The binding site on cyanobacterial elongation factor Ts poses a problem of mixed chemistry. Nonpolar side chains from a helix and a neighboring loop lie among hydrogen-bonding groups and arginines, so a binder must cover greasy surface without stranding polar groups. Here the binder is a helical miniprotein of 87 residues. All structures and effects on binding are computed, and none has been tested experimentally.

Target sequence: MNYATVEGQKMARIPAQLVKQLRELTGARVMDCKRALQESQGNLESAIALLREKDLIRAEGLQQNEANQGIVESYIHSNKSIGVLIEVNCQTDFVARSATFQELARNLAMQIAAIPVESVESLLSQTYIRDSQVTVKELLDRYSAAAGEAIQVKRFSRFGLS

Starting binder, the first baseline: MSEEEEKLLREIRQELVSAKWELLELAVKGKISEEEAYKRANEMAERLFKEYGVPPAYRRKIYQAMDIVADYVLEQAEEEAEEEEEE

## Variant 1: V17R and D71Y

Binder Val17, in helix 1, rests against target Ile115 and Ile129, while Asp71, in helix 3, hydrogen-bonds to target His77 and Ser78. The variant underperforms badly in silico and yields no reliable pose. Either a charge among the isoleucines or a bulky ring at the polar site could be responsible.

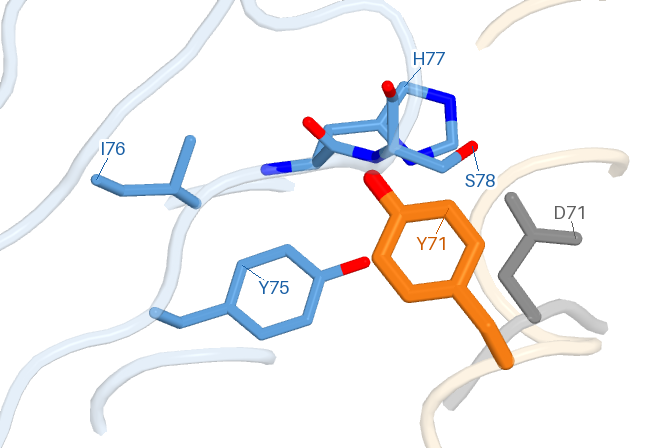
D71Y, overlaid on the earlier pose near target Tyr75, His77 and Ser78, with the old side chain gray, the new orange and the target blue. In every panel, a dashed line is a polar contact in that particular model; some don't hold up in repeat predictions, and the text doesn't count them.

## Variant 2: E22R

Binder Glu22, in helix 1, has no lasting contact with the target. Reversing its charge leaves the modeled interface about as good as before. Arg22 also finds no partner, and the loss of binder Glu25's salt bridge to target Arg130 appears to cost little. The baseline stays.

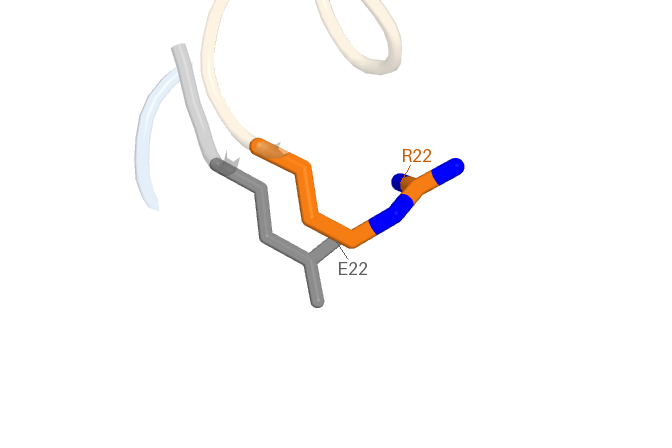
E22R, with no target residue near enough to draw.

## Variant 3: I68L and Y72R

Binder Ile68 lies against target Tyr75, His77, Met110, Ala113 and Ala114. One turn along, Tyr72 touches target Tyr75, Arg106, Asn107 and Met110, with hydrogen bonds to Asn107 and the backbone. The modeled interface deteriorates. Leu68 keeps the same neighbors, but Arg72 loses the backbone bonds and approaches target Arg106 and Arg130, so repulsion may contribute.

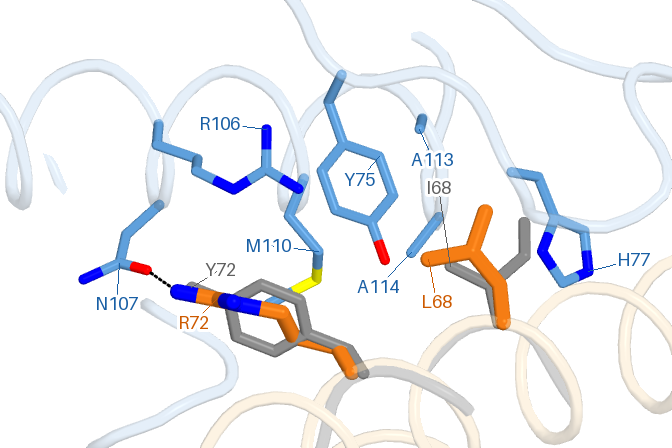
I68L and Y72R near target His77, Arg106 and Met110, with the old binder overlaid on the new pose.

## Variant 4: V17Q and Q64E

These changes replace binder Val17, beside the target's two isoleucines, and Gln64, which touches target Ile82. Computed performance falls sharply, and no credible pose emerges. Both changes increase polarity against nonpolar surface, which may be costly to desolvate, though their effects cannot be separated.

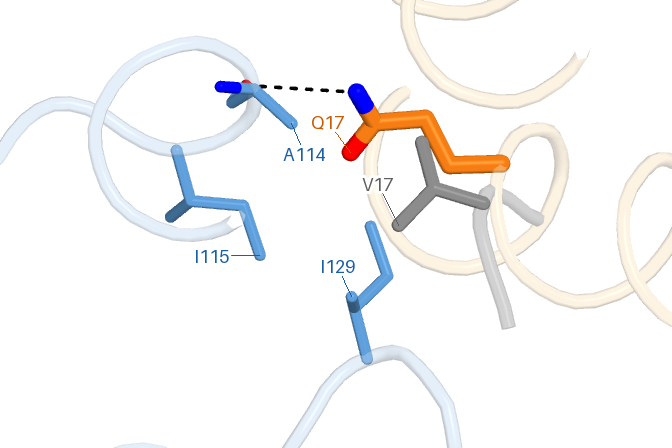
V17Q beside target Ala114, Ile115 and Ile129.

## Variant 5: E25Y

Binder Glu25 forms a salt bridge with target Arg130. With tyrosine there, the variant matches the baseline in silico and is not kept. Tyr25 makes no persistent contact, again suggesting that this ion pair is dispensable.

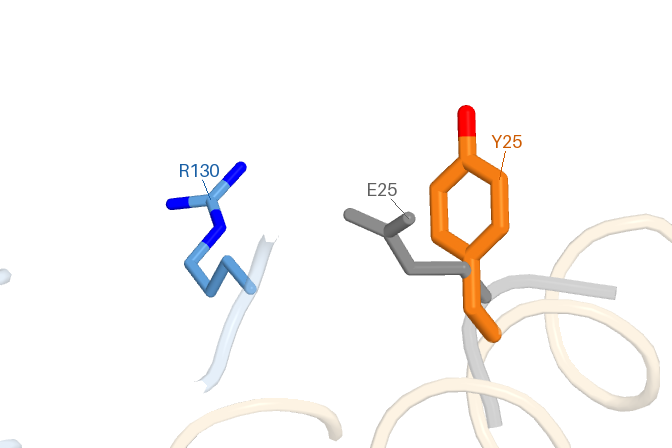
E25Y near target Arg130.

## Variant 6: D67S and E79D

In helix 3, binder Asp67 grazes target His77, and Glu79 pairs with target Arg106. This variant underperforms in silico. Ser67 gains a hydrogen bond to His77, but the shorter Asp79 loses the salt bridge, and binder Val17 leaves target Ile115. The losses may outweigh the gain.

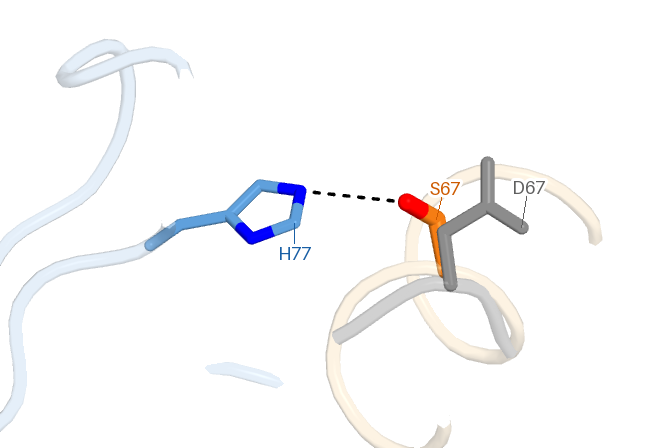
D67S beside target His77.

## Variant 7: Y72W

Binder Tyr72 lies along the target helix bearing Arg106, Asn107 and Met110. With tryptophan in its place, the modeled interface improves greatly, and this becomes the baseline. Trp72 retains a hydrogen bond to Asn107 and packs against target Asn107, Met110, Gln111, Tyr128, Ile129 and Arg130. The larger indole probably succeeds by spanning helix and loop while still offering a donor. Binder Arg13 also gains a bond to the backbone of target Ala114, while binder Trp21 gives up Met110 and Ile129.

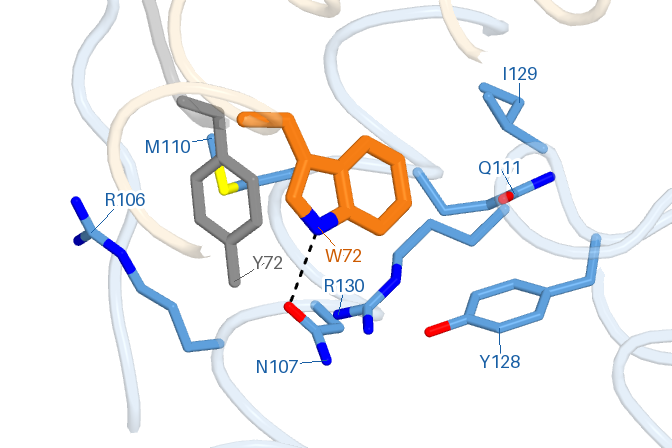
Y72W among target Asn107, Met110, Gln111, Tyr128, Ile129 and Arg130.

## Variant 8: A65G and E75K

Binder Ala65 sits against target Ala114, and Glu75 forms a salt bridge with target Arg106 in the new baseline. The pair of changes underperforms in silico. Gly65 only brushes Ala114, and Lys75 has no stable partner. Trading an acid for a base near an arginine is a plausible cause.

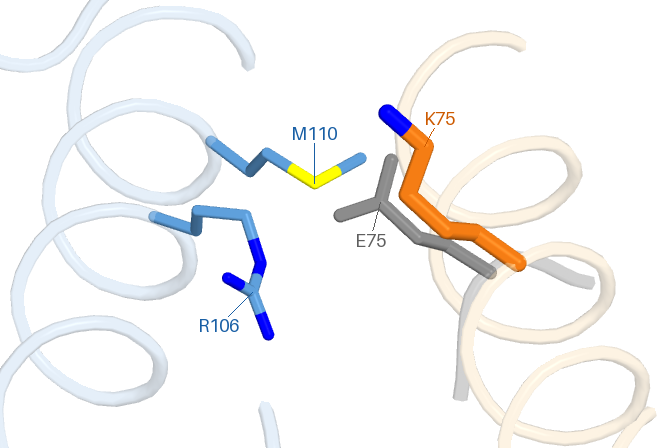
E75K near target Arg106 and Met110.

## Variant 9: E75N

Here a neutral amide alone replaces binder Glu75, the partner of target Arg106. The modeled interface deteriorates. Asn75 merely skims target Met110, and binder Arg13 loses its backbone hydrogen bond. The ion pair at position 75 therefore seems useful.

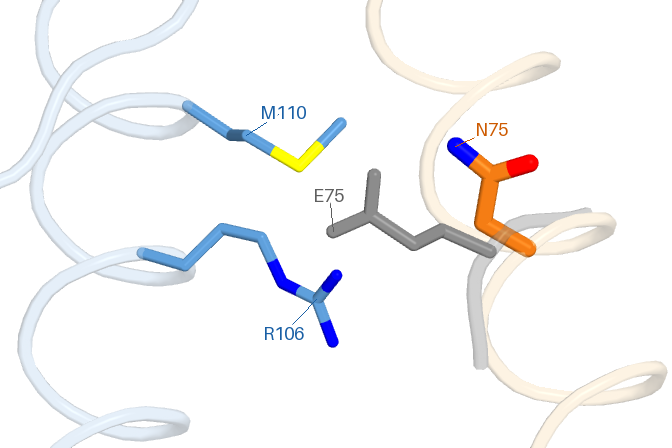
E75N near target Arg106 and Met110.

## Variant 10: W21E

Binder Trp21, in helix 1, packs against target Arg130. Glutamate here underperforms by a wide margin in silico, leaving no dependable pose. Although an acid could in principle pair with the arginine, it apparently cannot replace the ring's broad surface, which may also support the binder's own fold.

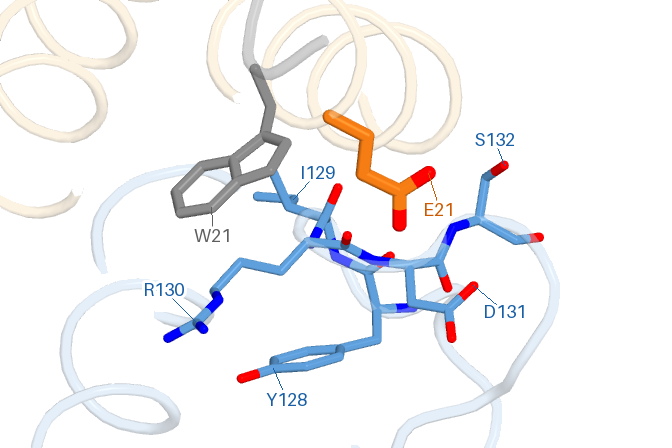
W21E, overlaid on the earlier pose, near target Ile129, Arg130 and Asp131.

## Variant 11: R13K and Q64M

Binder Arg13 bonds to the backbone of target Ala114 and touches Ile115 and Pro116, despite lying near target Arg158. Binder Gln64 has only glancing contact with target Ser81 and Ile82. The variant falls behind the baseline in silico. Met64 packs against Ile82 and Lys13 keeps the hydrogen bond, but Lys13 misses Pro116 and binder Gln14 leaves Ile115. Thinner coverage of this loop may explain the decline.

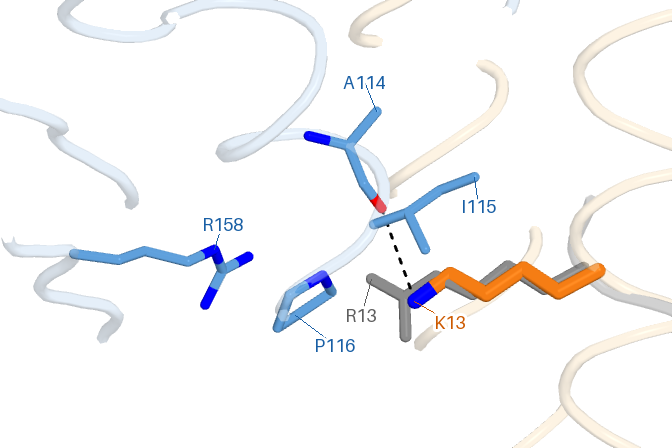
R13K beside target Ala114, Ile115, Pro116 and Arg158.

## Variant 12: E22Q and D67A

Binder Glu22 and Asp67 lie at the margins, just reaching target Ser132 and His77, respectively. Removing both charges makes the modeled interface deteriorate severely. The new residues make the same faint contacts, so the contacts do not explain this result.

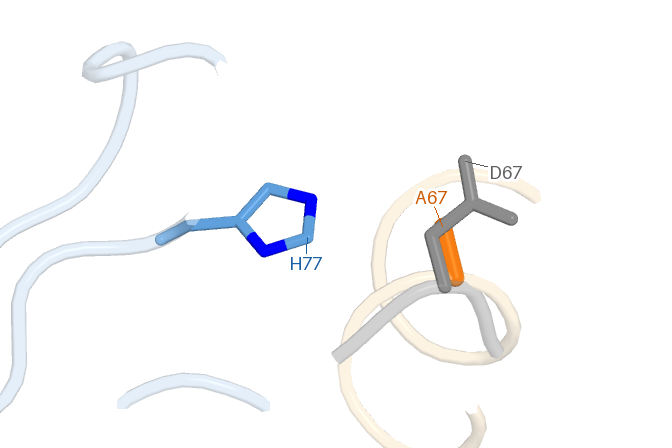
D67A beside target His77.

## Variant 13: R13Y and W72L

Binder Arg13 holds the target backbone at Ala114, and Trp72 spans the surface from target Asn107 to Arg130. The variant underperforms drastically in silico, with no trustworthy pose. Leucine lacks the indole's reach and donor, and tyrosine may not reproduce the arginine's backbone bond, so either change could be at fault.

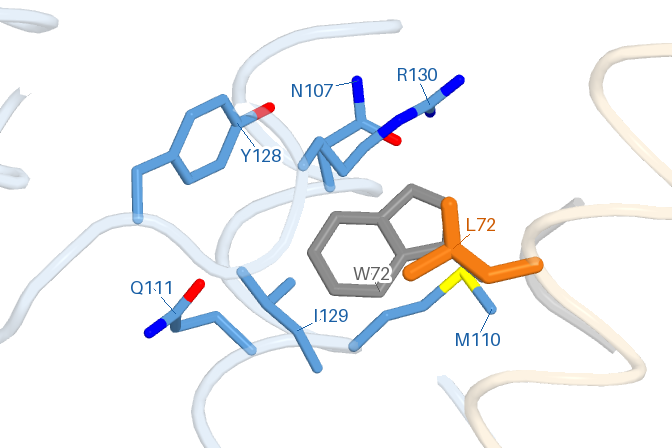
W72L among target Asn107, Met110, Tyr128, Ile129 and Arg130.

## Variant 14: A65G and Q76W

Binder Ala65 contacts target Ala114, while Gln76, in helix 3, hydrogen-bonds to target Arg130. The modeled interface improves, and both changes enter the baseline. Gly65 has little contact with Ala114, and Trp76 lies against Arg130. An aromatic face suits arginine's flat, charged group, although this pair alone cannot assign the credit.

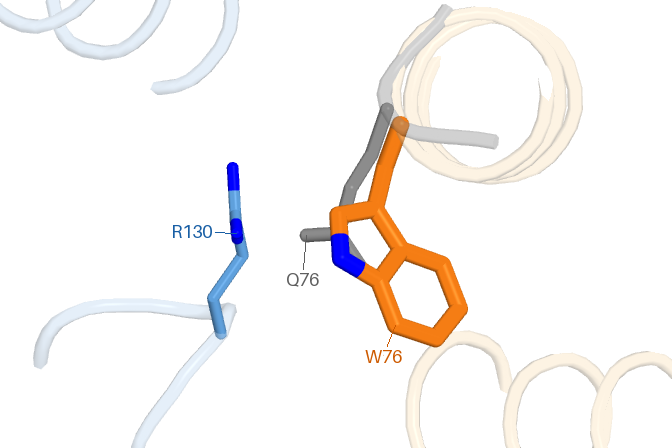
Q76W beside target Arg130.

## Variant 15: W76Q

Binder Trp76, which lies against target Arg130, reverts to glutamine while Gly65 stays. The reversion underperforms in silico, even though Gln76 both touches Arg130 and hydrogen-bonds to it. This isolates a benefit of the tryptophan, perhaps a cation–π interaction worth more than an exposed hydrogen bond.

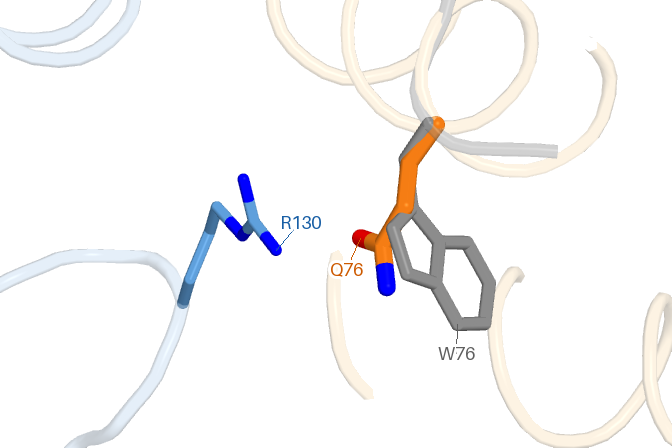
W76Q beside target Arg130.

## Variant 16: I68L and E75D

Binder Ile68 now fits against target Tyr75, His77, Ile82, Ala113 and Ala114, and Glu75 both packs and pairs with target Arg106. Despite the conservative chemistry, the modeled interface deteriorates markedly. Leu68 loses Ile82, and Asp75 keeps the salt bridge without the packing. Binder Asp71 also loses bonds to target Tyr75 and the Ser78 backbone. Branching and length may both matter here.

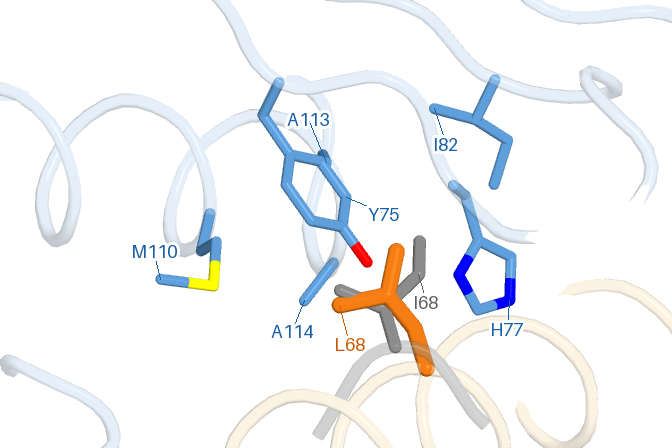
I68L among target Tyr75, His77, Ile82, Ala113 and Ala114.

## Variant 17: D71E and E79K

Binder Asp71 hydrogen-bonds to target Tyr75, His77 and Ser78, while Glu79 now sits near the like charge of target Glu103. The variant outperforms the baseline in silico, and both changes are kept. Glu71 preserves the bonds and adds packing against His77 and Ser78, while Lys79 rests against Glu103. Closer fit, relief of repulsion or both may account for the gain.

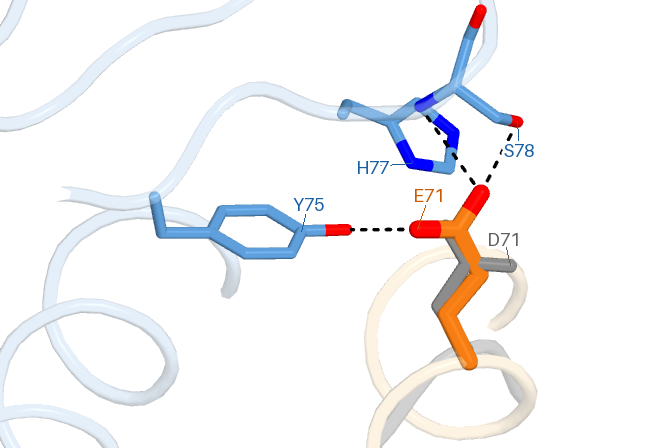
D71E beside target Tyr75, His77 and Ser78.

## What the target asks of a binder

The best design carries A65G, D71E, Y72W, Q76W and E79K. It far outperforms the starting binder in silico, and its interface is predicted with confidence.

Final binder: MSEEEEKLLREIRQELVSAKWELLELAVKGKISEEEAYKRANEMAERLFKEYGVPPAYRRKIYQGMDIVAEWVLEWAEKEAEEEEEE

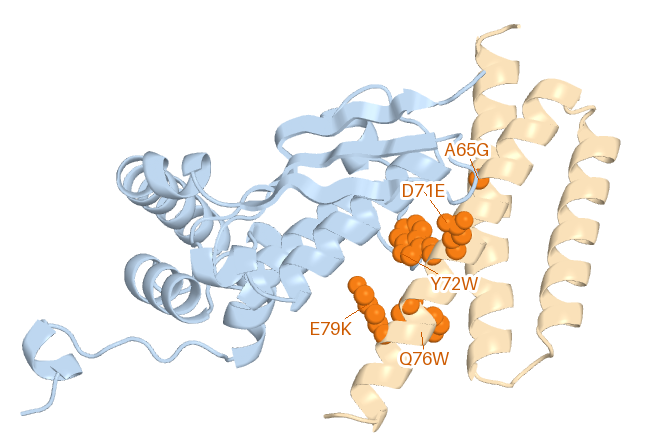
The final complex, with the target pale blue, the binder pale orange and the changed side chains as orange spheres.

The predictions favor a nonpolar center, with binder Trp72 bridging target Met110 and the Tyr128–Arg130 loop, and tryptophans at 21 and 76 against target Arg130. These three choices have support from single changes. Evidence from paired changes is less direct, but favors keeping the branched Val17 and Ile68 on the target's nonpolar patches and Arg13 beside the target backbone at Ala114.

Around this center, the models prefer glutamate at binder position 75 for target Arg106. They also favor, as a pair, glutamate at 71 for target Tyr75, His77 and Ser78 and lysine at 79 near target Glu103. They argue against polar groups at 17, bases at 72 or 75, and smaller replacements for the tryptophans. Binder position 25 appears tolerant, but sparse contact does not guarantee freedom, as the joint loss of the acids at 22 and 67 shows.